# Designing a minibinder against ZapA

The target was cell division protein ZapA from Bacillota.

Target sequence: MSSQANRVEVEILGEHYTLKGHESPEYMLMVAHQVNKRMNEIRQRNNKLSLNKVAVLSAINLVDELIKLQQEYNNLLQMIEPEKTNCSAE

Starting binder sequence: DDDDDDDDDDSEFRRRIIRILRRLVKRYKPNPRKMRFAVEHLPRAPNDEFIEEVKELAEDIRAIARKWFLYYLKIVLQIANKRSNNDEIDLDN

The two are predicted to dock like this:
């Protein structure tokens, strides 16, 4: 495990970037791959969008996904509440 | 014919929990294999052990998803605000 920052070179929408961070290089490459994949999907659906607009729309879509993930997480916790489950099943 | 109706209700509860967990894992992209394996390895009976493991797995999924969300957002916003002279993205800031 490195206490020093790691750097990886990645390509996003045809542009080159260096990611710097303390996560493993494998993890940072995986994140960059997912960023590139999602941004390409947006550009494929709207091929006239500038890079900036693709990035902004990608961020909006990600916030929407986070909200939905939180909702499903909350629903799961409600379903496994022991007191309600025990009362209705028995 | 069907003395297993109570078992069917418990099986339906378990199936609904597993369906939700599968949707959560599907939304988490960076490394879903271990999470998918954990969902399929959950106890067969929806007992206290099953509930405990579901809680732990759900917390793990949420924590990992929030971390990758933060890194994803940092990269995307850096690209959105990119000036043409610096292609380094600092995930720690």
């Amino acid at each position: 495990m490195s206490s020093q920052a790691n750097r990886v070179e990645v390509e996003i929408l045809g542009e080159h970037y260096t990611l710097k961070g303390h996560e493993s290089p494998e993890y940072m490459l995986m994140v960059a791959h997912q960023v590139n994949k999602r941004m390409n999907e947006i550009r494929q659906r709207n091929n006239k969008l500038s890079l900036n607009k693709v990035a902004v729309l990608s961020a909006i879509n990600l916030v929407d996904e986070l909200i939905k993930l939180q909702q499903e997480y909350n629903n799961l916790l409600q379903m496994i509440e022991p007191e309600k489950t025990n009362c209705s099943a028995e | 014919d069907d003395d297993d109706d109570d078992d069917d209700d418990d099986s339906e509860f378990r199936r609904r929990i597993i369906r939700i967990l599968r949707r959560l894992v599907k939304r988490y992209k960076p490394n879903p294999r271990k999470m998918r394996f954990a969902v399929e390895h959950l106890p067969r009976a929806p007992n206290d052990e099953f509930i405990e493991e579901v809680k732990e797995l759900a917390e793990d999924i949420r924590a990992i998803a929030r971390k990758w969300f933060l890194y994803y957002l940092k990269i995307v916003l850096q690209i959105a605000n990119k000036r043409s002279n610096n292609d380094e993205i600092d995930l720690d800031n």

All structures and effects on binding described here were computed, so they are plausible estimates rather than measurements.

## I17Q, R62K and R66I

Together, I17Q, R62K and R66I were predicted to be strongly deleterious. In the starting binder, I17 of the second helix had rested against target L76, M79 and I80. In the fourth helix, R62 had met target Y73 and R66 had grazed target Q70. The variant could not be placed reliably. Putting a polar amide against a nonpolar patch may have been costly, although the edits were not separated.

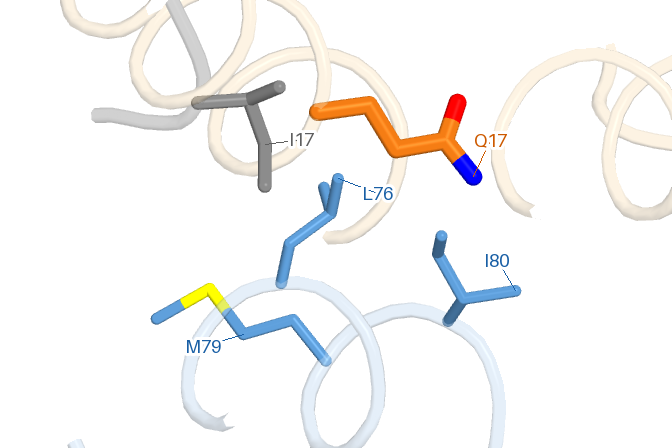
I17Q beside target L76, M79 and I80, with the old side chain gray, the new one orange and target residues blue. Only one of the repeated predictions is pictured each time, with dashes for its possible hydrogen bonds; the text follows the consensus of the predictions, so the two can differ.

## R83A

R83A left predicted binding essentially unchanged. Neither arginine nor alanine at this binder loop position made lasting contact with ZapA, so the long, charged side chain appeared dispensable. The starting design remained the running best.

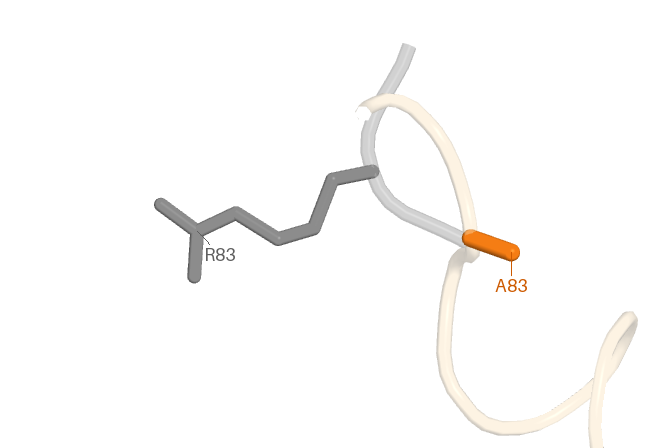
R83A, with no target residue near enough to be drawn.

## I51V, W68E and I75F

The fourth-helix edits I51V, W68E and I75F were predicted to weaken binding greatly. Binder V51 still reached target I80, and F75 added target I12 and A32 to its neighbors L19 and V35. Binder W68, however, had lain against target Q34 and L62, whereas glutamate only brushed target Y27 and M30. Loss of the broad aromatic surface, or crowding by phenylalanine, could explain the result.

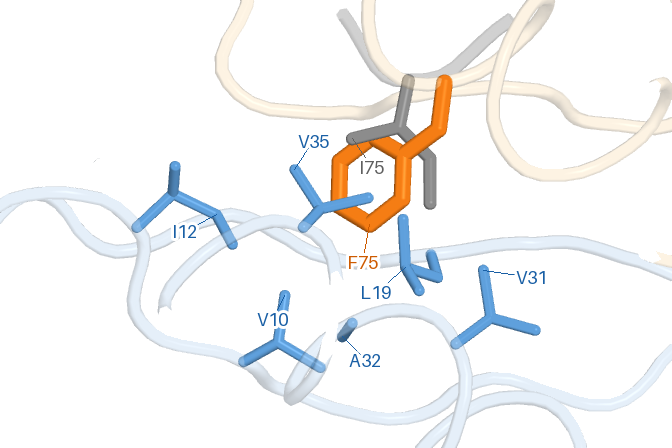
I75F among target V10, I12, L19, V31, A32 and V35.

## L24M

L24M was predicted to strengthen binding, and it became the running best. Leucine at this position in the binder's second helix had touched target E72, while methionine also reached target L69 and Y73. Its longer, unbranched side chain probably fitted more closely along the target helix while keeping the contact nonpolar.

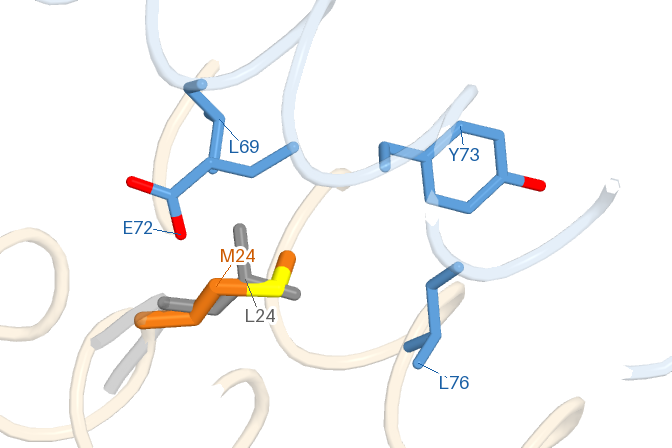
L24M with target L69, E72, Y73 and L76.

## V54W, F69D and N86V

Combining V54W, F69D and N86V was predicted to destabilize the complex severely, and no dependable binding arrangement emerged. In the binder's fourth helix, V54 had sat against target L76 and I80, and F69 against target L62, E65 and L66. Loop residue N86 had lacked a regular partner. Tryptophan may have been too bulky, and aspartate would have brought negative charge near leucines and a glutamate. The set was dropped.

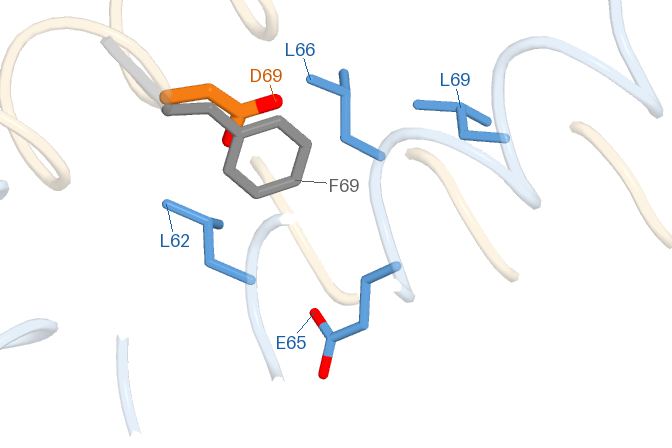
F69D near target L62, E65, L66 and L69.

## I75V and A80G

I75V with A80G was predicted to be neutral and was not kept. In the binder's fourth helix, the shorter V75 retained target V35 but lost L19, while G80 skimmed target N52 and A55 as alanine had. New contacts from binder Y71 to target V31 and binder D87 to target Y17 may have compensated.

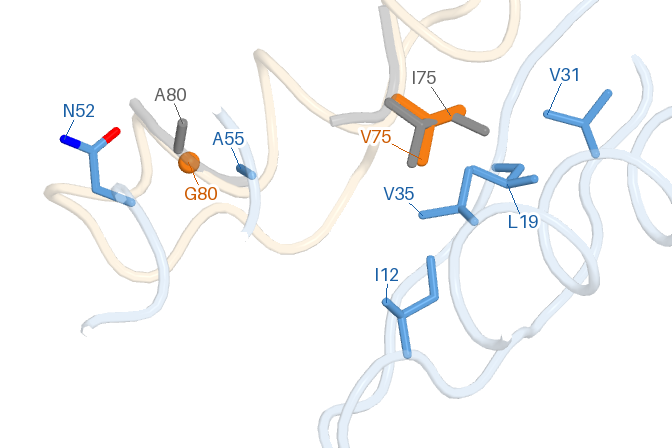
I75V and A80G with target I12, L19, V31, V35, N52 and A55.

## I17D

I17D alone sharply reduced predicted binding. Binder I17 had nestled against target L76 and I80, and with aspartate the complex could no longer be modelled with confidence. Burying a carboxylate among hydrocarbon side chains sacrifices hydration without supplying a partner. Together with the earlier design containing glutamine, this suggested a need for nonpolar character here.

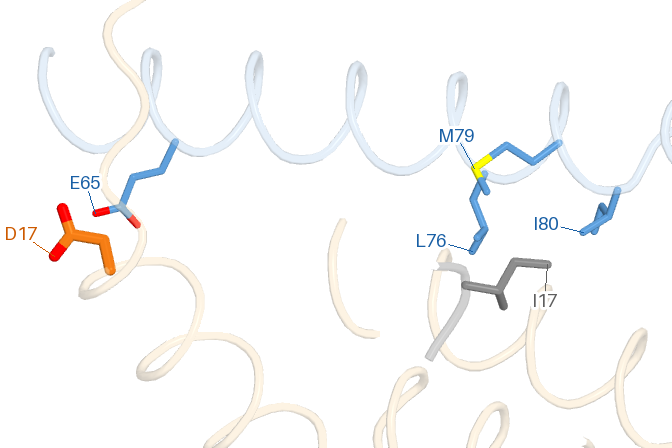
I17D laid onto the earlier design's pose, with target E65, L76, M79 and I80.

## D10E, K55R and Y72R

Predicted binding improved with D10E, K55R and Y72R, and all were carried forward. Binder position 10 stayed clear of the target, and R55 touched target I80 as lysine had. In the fourth helix, R72 gave up tyrosine's hydrogen bond to target S58 and contact with R38, kept target Q34, V35 and L62, and formed a salt bridge with target E65. Arginine's hydrocarbon stem and charged tip plausibly suited this mixed surface, but its contribution was not isolated.

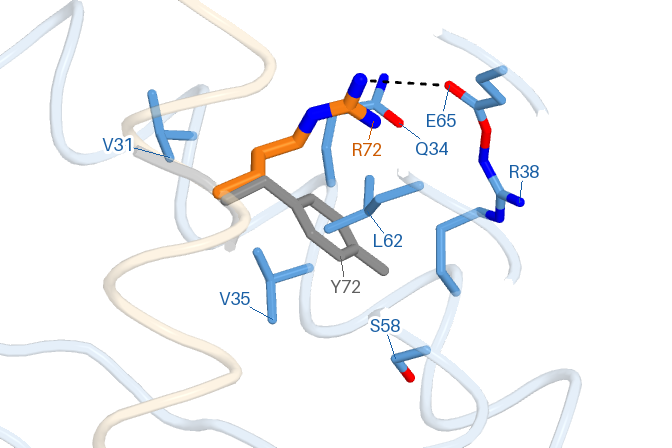
Y72R amid target V31, Q34, V35, R38, S58, L62 and E65.

## R83A

Applied to the updated running best, R83A was again predicted to be neutral. The binder loop residue still had no persistent partner on ZapA in either form, and arginine was retained.

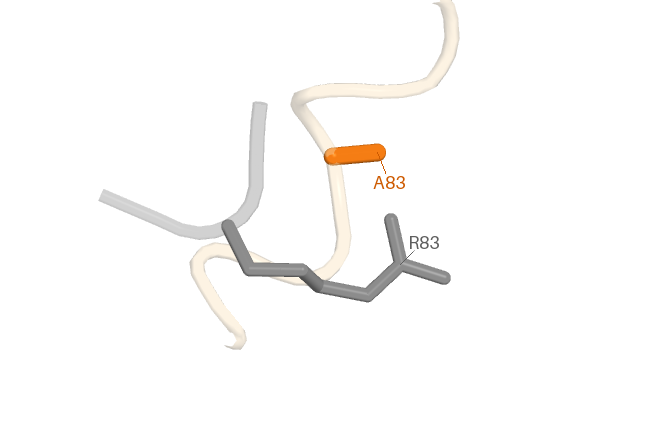
R83A with the old binder laid onto the new pose and no target residue close enough to show.

## R62L

R62L made no appreciable difference to predicted binding and was set aside. Binder R62 had leaned on target Y73, whereas leucine also met target L69 and Q70. A wider spread of contacts was not enough in itself to improve the design.

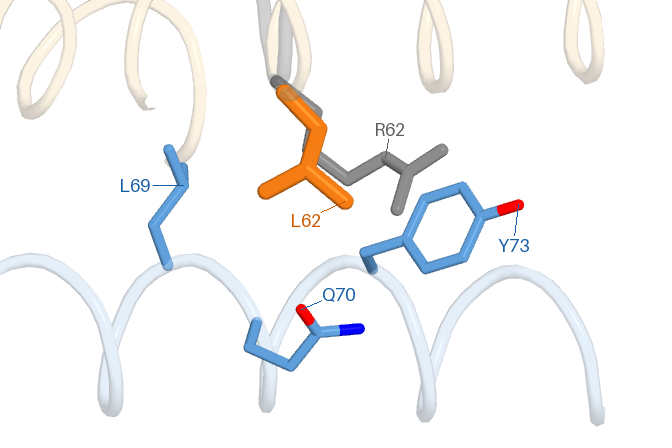
R62L next to target L69, Q70 and Y73.

## D92T

The predicted effect of D92T was neutral, so aspartate stayed. Near the binder's C-terminus, threonine kept contact with target G21 and H22 and added K20, but lost the hydrogen bond to H22. That bond appeared replaceable, as polar contacts exposed to water often are.

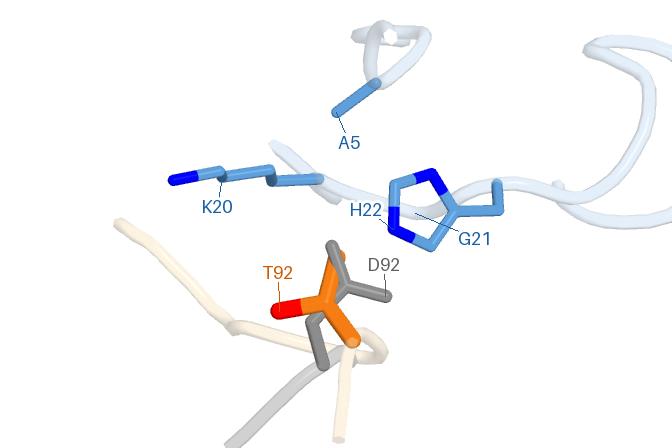
D92T with target A5, K20, G21 and H22.

## L21A and V54A

L21A and V54A together were predicted to weaken binding and were discarded. From the binder's second and fourth helices, L21 and V54 had converged on target L76, with V54 also covering target I80. Both alanines only grazed L76, and a salt bridge from binder R27 to target E72 disappeared. The small methyl groups probably left this hydrophobic patch poorly covered, despite new contacts nearby.

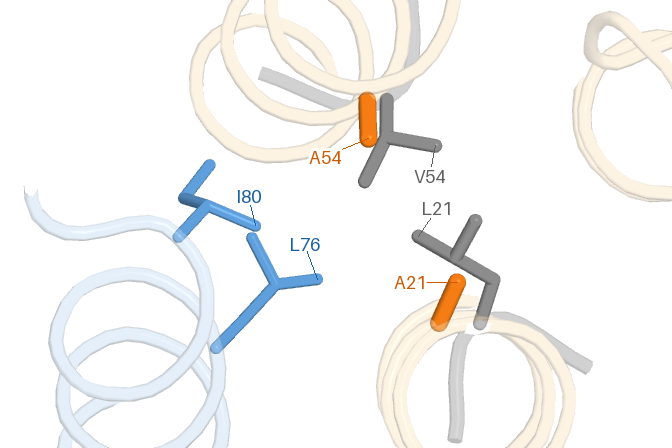
V54A and L21A facing target L76 and I80.

## L21F

With L21F, predicted binding was about the same, and the running best stood. Phenylalanine contacted target L76 as leucine had. Binder I17 gained target M79, while binder V54 lost target L76, suggesting that the larger ring redistributed the packing without improving it.

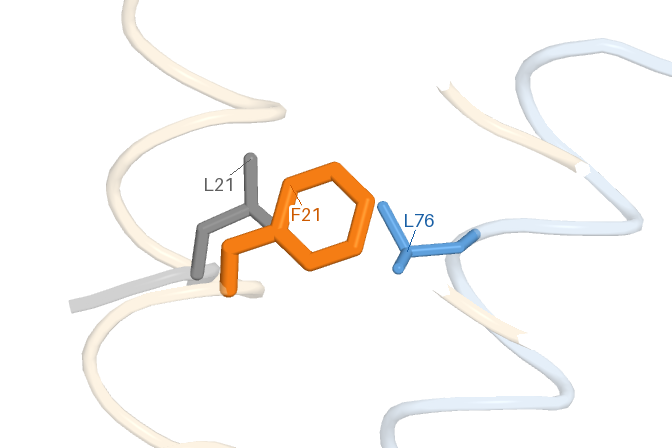
L21F beside target L76.

## R62W and F69L

The pair R62W and F69L was predicted to stabilize the complex and became the running best. In the binder's fourth helix, W62 spread from target Y73 to L69 and Q70 and hydrogen bonded to Q70. Binder L69 kept target L66, exchanging target L62 and V63 for E65, while neighboring binder L70 and L73 picked up target L66 and V63, respectively.

Leucine at binder position 62 had reached the same residues without benefit, so the gain may have come from tryptophan's larger ring and hydrogen bond, from repacking around position 69, or both. It came despite loss of the salt bridge between binder R72 and target E65.

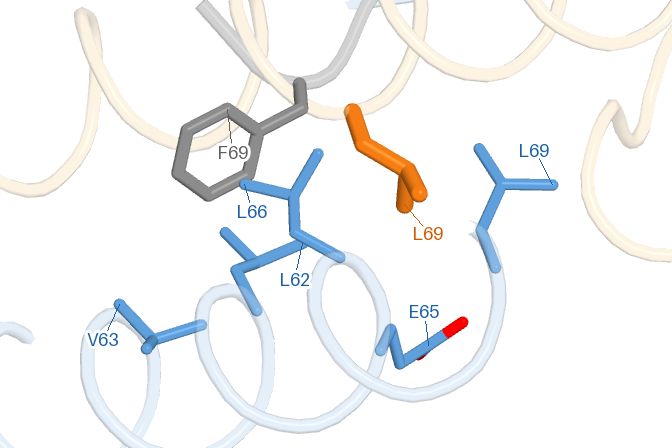
F69L with target L62, V63, E65, L66 and L69.

## D92E

D92E was predicted to be neutral and was not adopted. The longer binder side chain preserved the hydrogen bond to target H22 and added one to its backbone, but lost touch with target G21. Like threonine before it, glutamate pointed to a tolerant position.

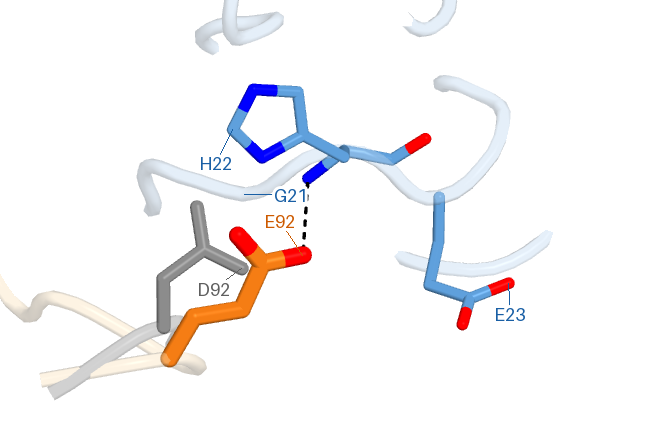
D92E near target G21, H22 and E23.

## E59Q and L73K

E59Q with L73K left predicted binding much as it was, and neither was retained. In the binder's fourth helix, position 59 had only glancing contact with target Y73 in either form. Binder L73 had touched target A59, L62 and V63, whereas lysine kept just L62. The contacts did not explain why this loss was tolerated.

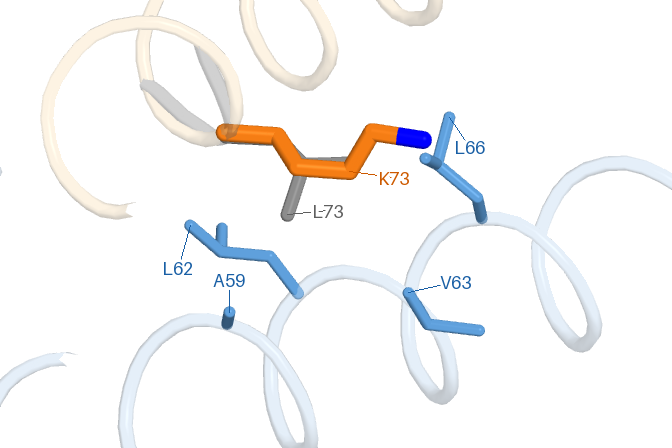
L73K with target A59, L62, V63 and L66.

## I51M, K67M and I89Q

As a set, I51M, K67M and I89Q were predicted to be deleterious and were rejected. Binder M51 still met target I80, but M67 could not maintain lysine's salt bridge to target E23, and binder Y71 also lost its hydrogen bond to E23. In the binder's short strand, I89 had lain against target Y17 and L19, with backbone hydrogen bonds to target T18 and K20. Glutamine held none of these contacts. Isoleucine favors strands, and its nonpolar side chain may have secured the pairing, though the losses at E23 could also have mattered.

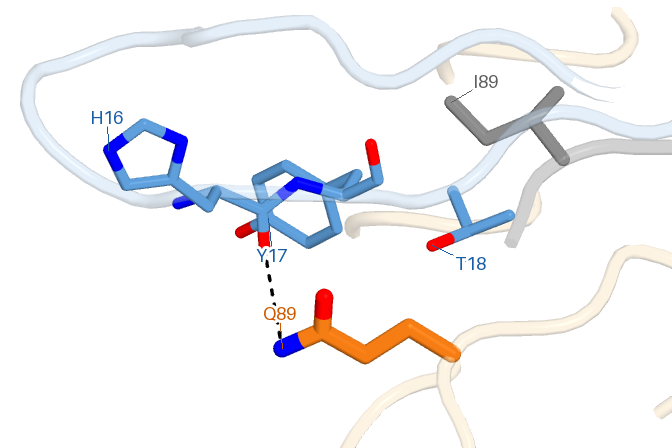
I89Q with target H16, Y17 and T18, the old binder laid onto the new pose.

## I20V and E59I

I20V and E59I produced no clear change in predicted binding and were not carried forward. In the binder's second helix, V20 preserved the contacts with target E72 and L76. In the fourth, I59 settled against target Y73, which glutamate had only brushed, but this brought no evident advantage.

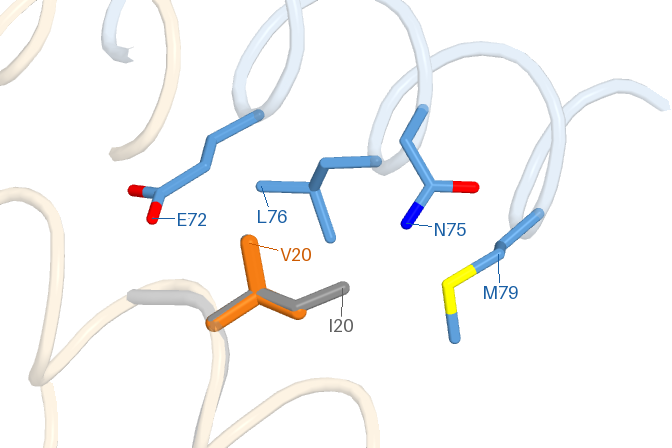
I20V alongside target E72, N75, L76 and M79.

## What ZapA wants from a binder

The best design overall combined D10E, L24M, K55R, R62W, F69L and Y72R. Its modelled interface was confident, and predicted binding was far better than at the start.

Final binder sequence: DDDDDDDDDESEFRRRIIRILRRMVKRYKPNPRKMRFAVEHLPRAPNDEFIEEVRELAEDIWAIARKWLLYRLKIVLQIANKRSNNDEIDLDN

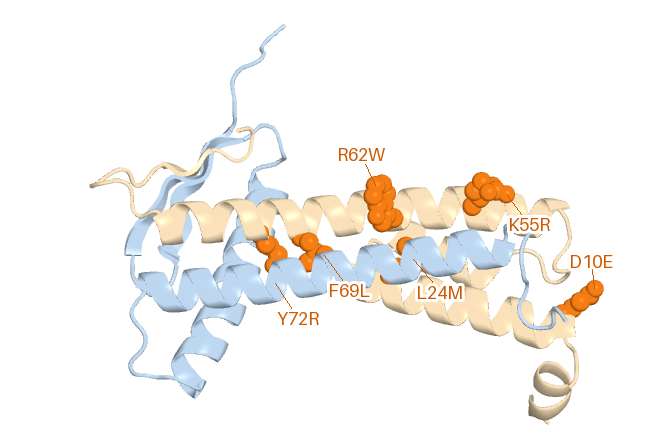
The final complex, with the target pale blue, the binder pale orange and side chains that differ from the start as orange spheres.

The predictions favored nonpolar coverage of the target helix bearing L69, Y73, L76 and I80. This meant isoleucine at binder position 17, leucine or phenylalanine at 21, methionine at 24 and valine at 54. Tryptophan at 62 was favored in combination with leucine at 69.

Farther along the binder's fourth helix, the favored design placed aromatic W68 and Y71 against target Y27 and V31, and R72 against target Q34, V35 and L62. Its aliphatic I75, V76 and I79 covered the surface formed by target I12, L19, V35, A55 and A59. Binder R23 and R27 paired with target E72, binder K67 paired with target E23, and the strand carrying binder I89 joined the backbone of target T18 and K20.

The predictions argued most directly against aspartate at binder position 17. With less certainty, because the edits came in groups, they disfavored acidic residues at 68 and 69, much greater bulk at 54 or 75, alanines at both 21 and 54, and loss of the salt bridge at 67 or the strand contacts at 89. Binder positions 59, 83 and 92 tolerated the substitutions tried but offered no predicted gain.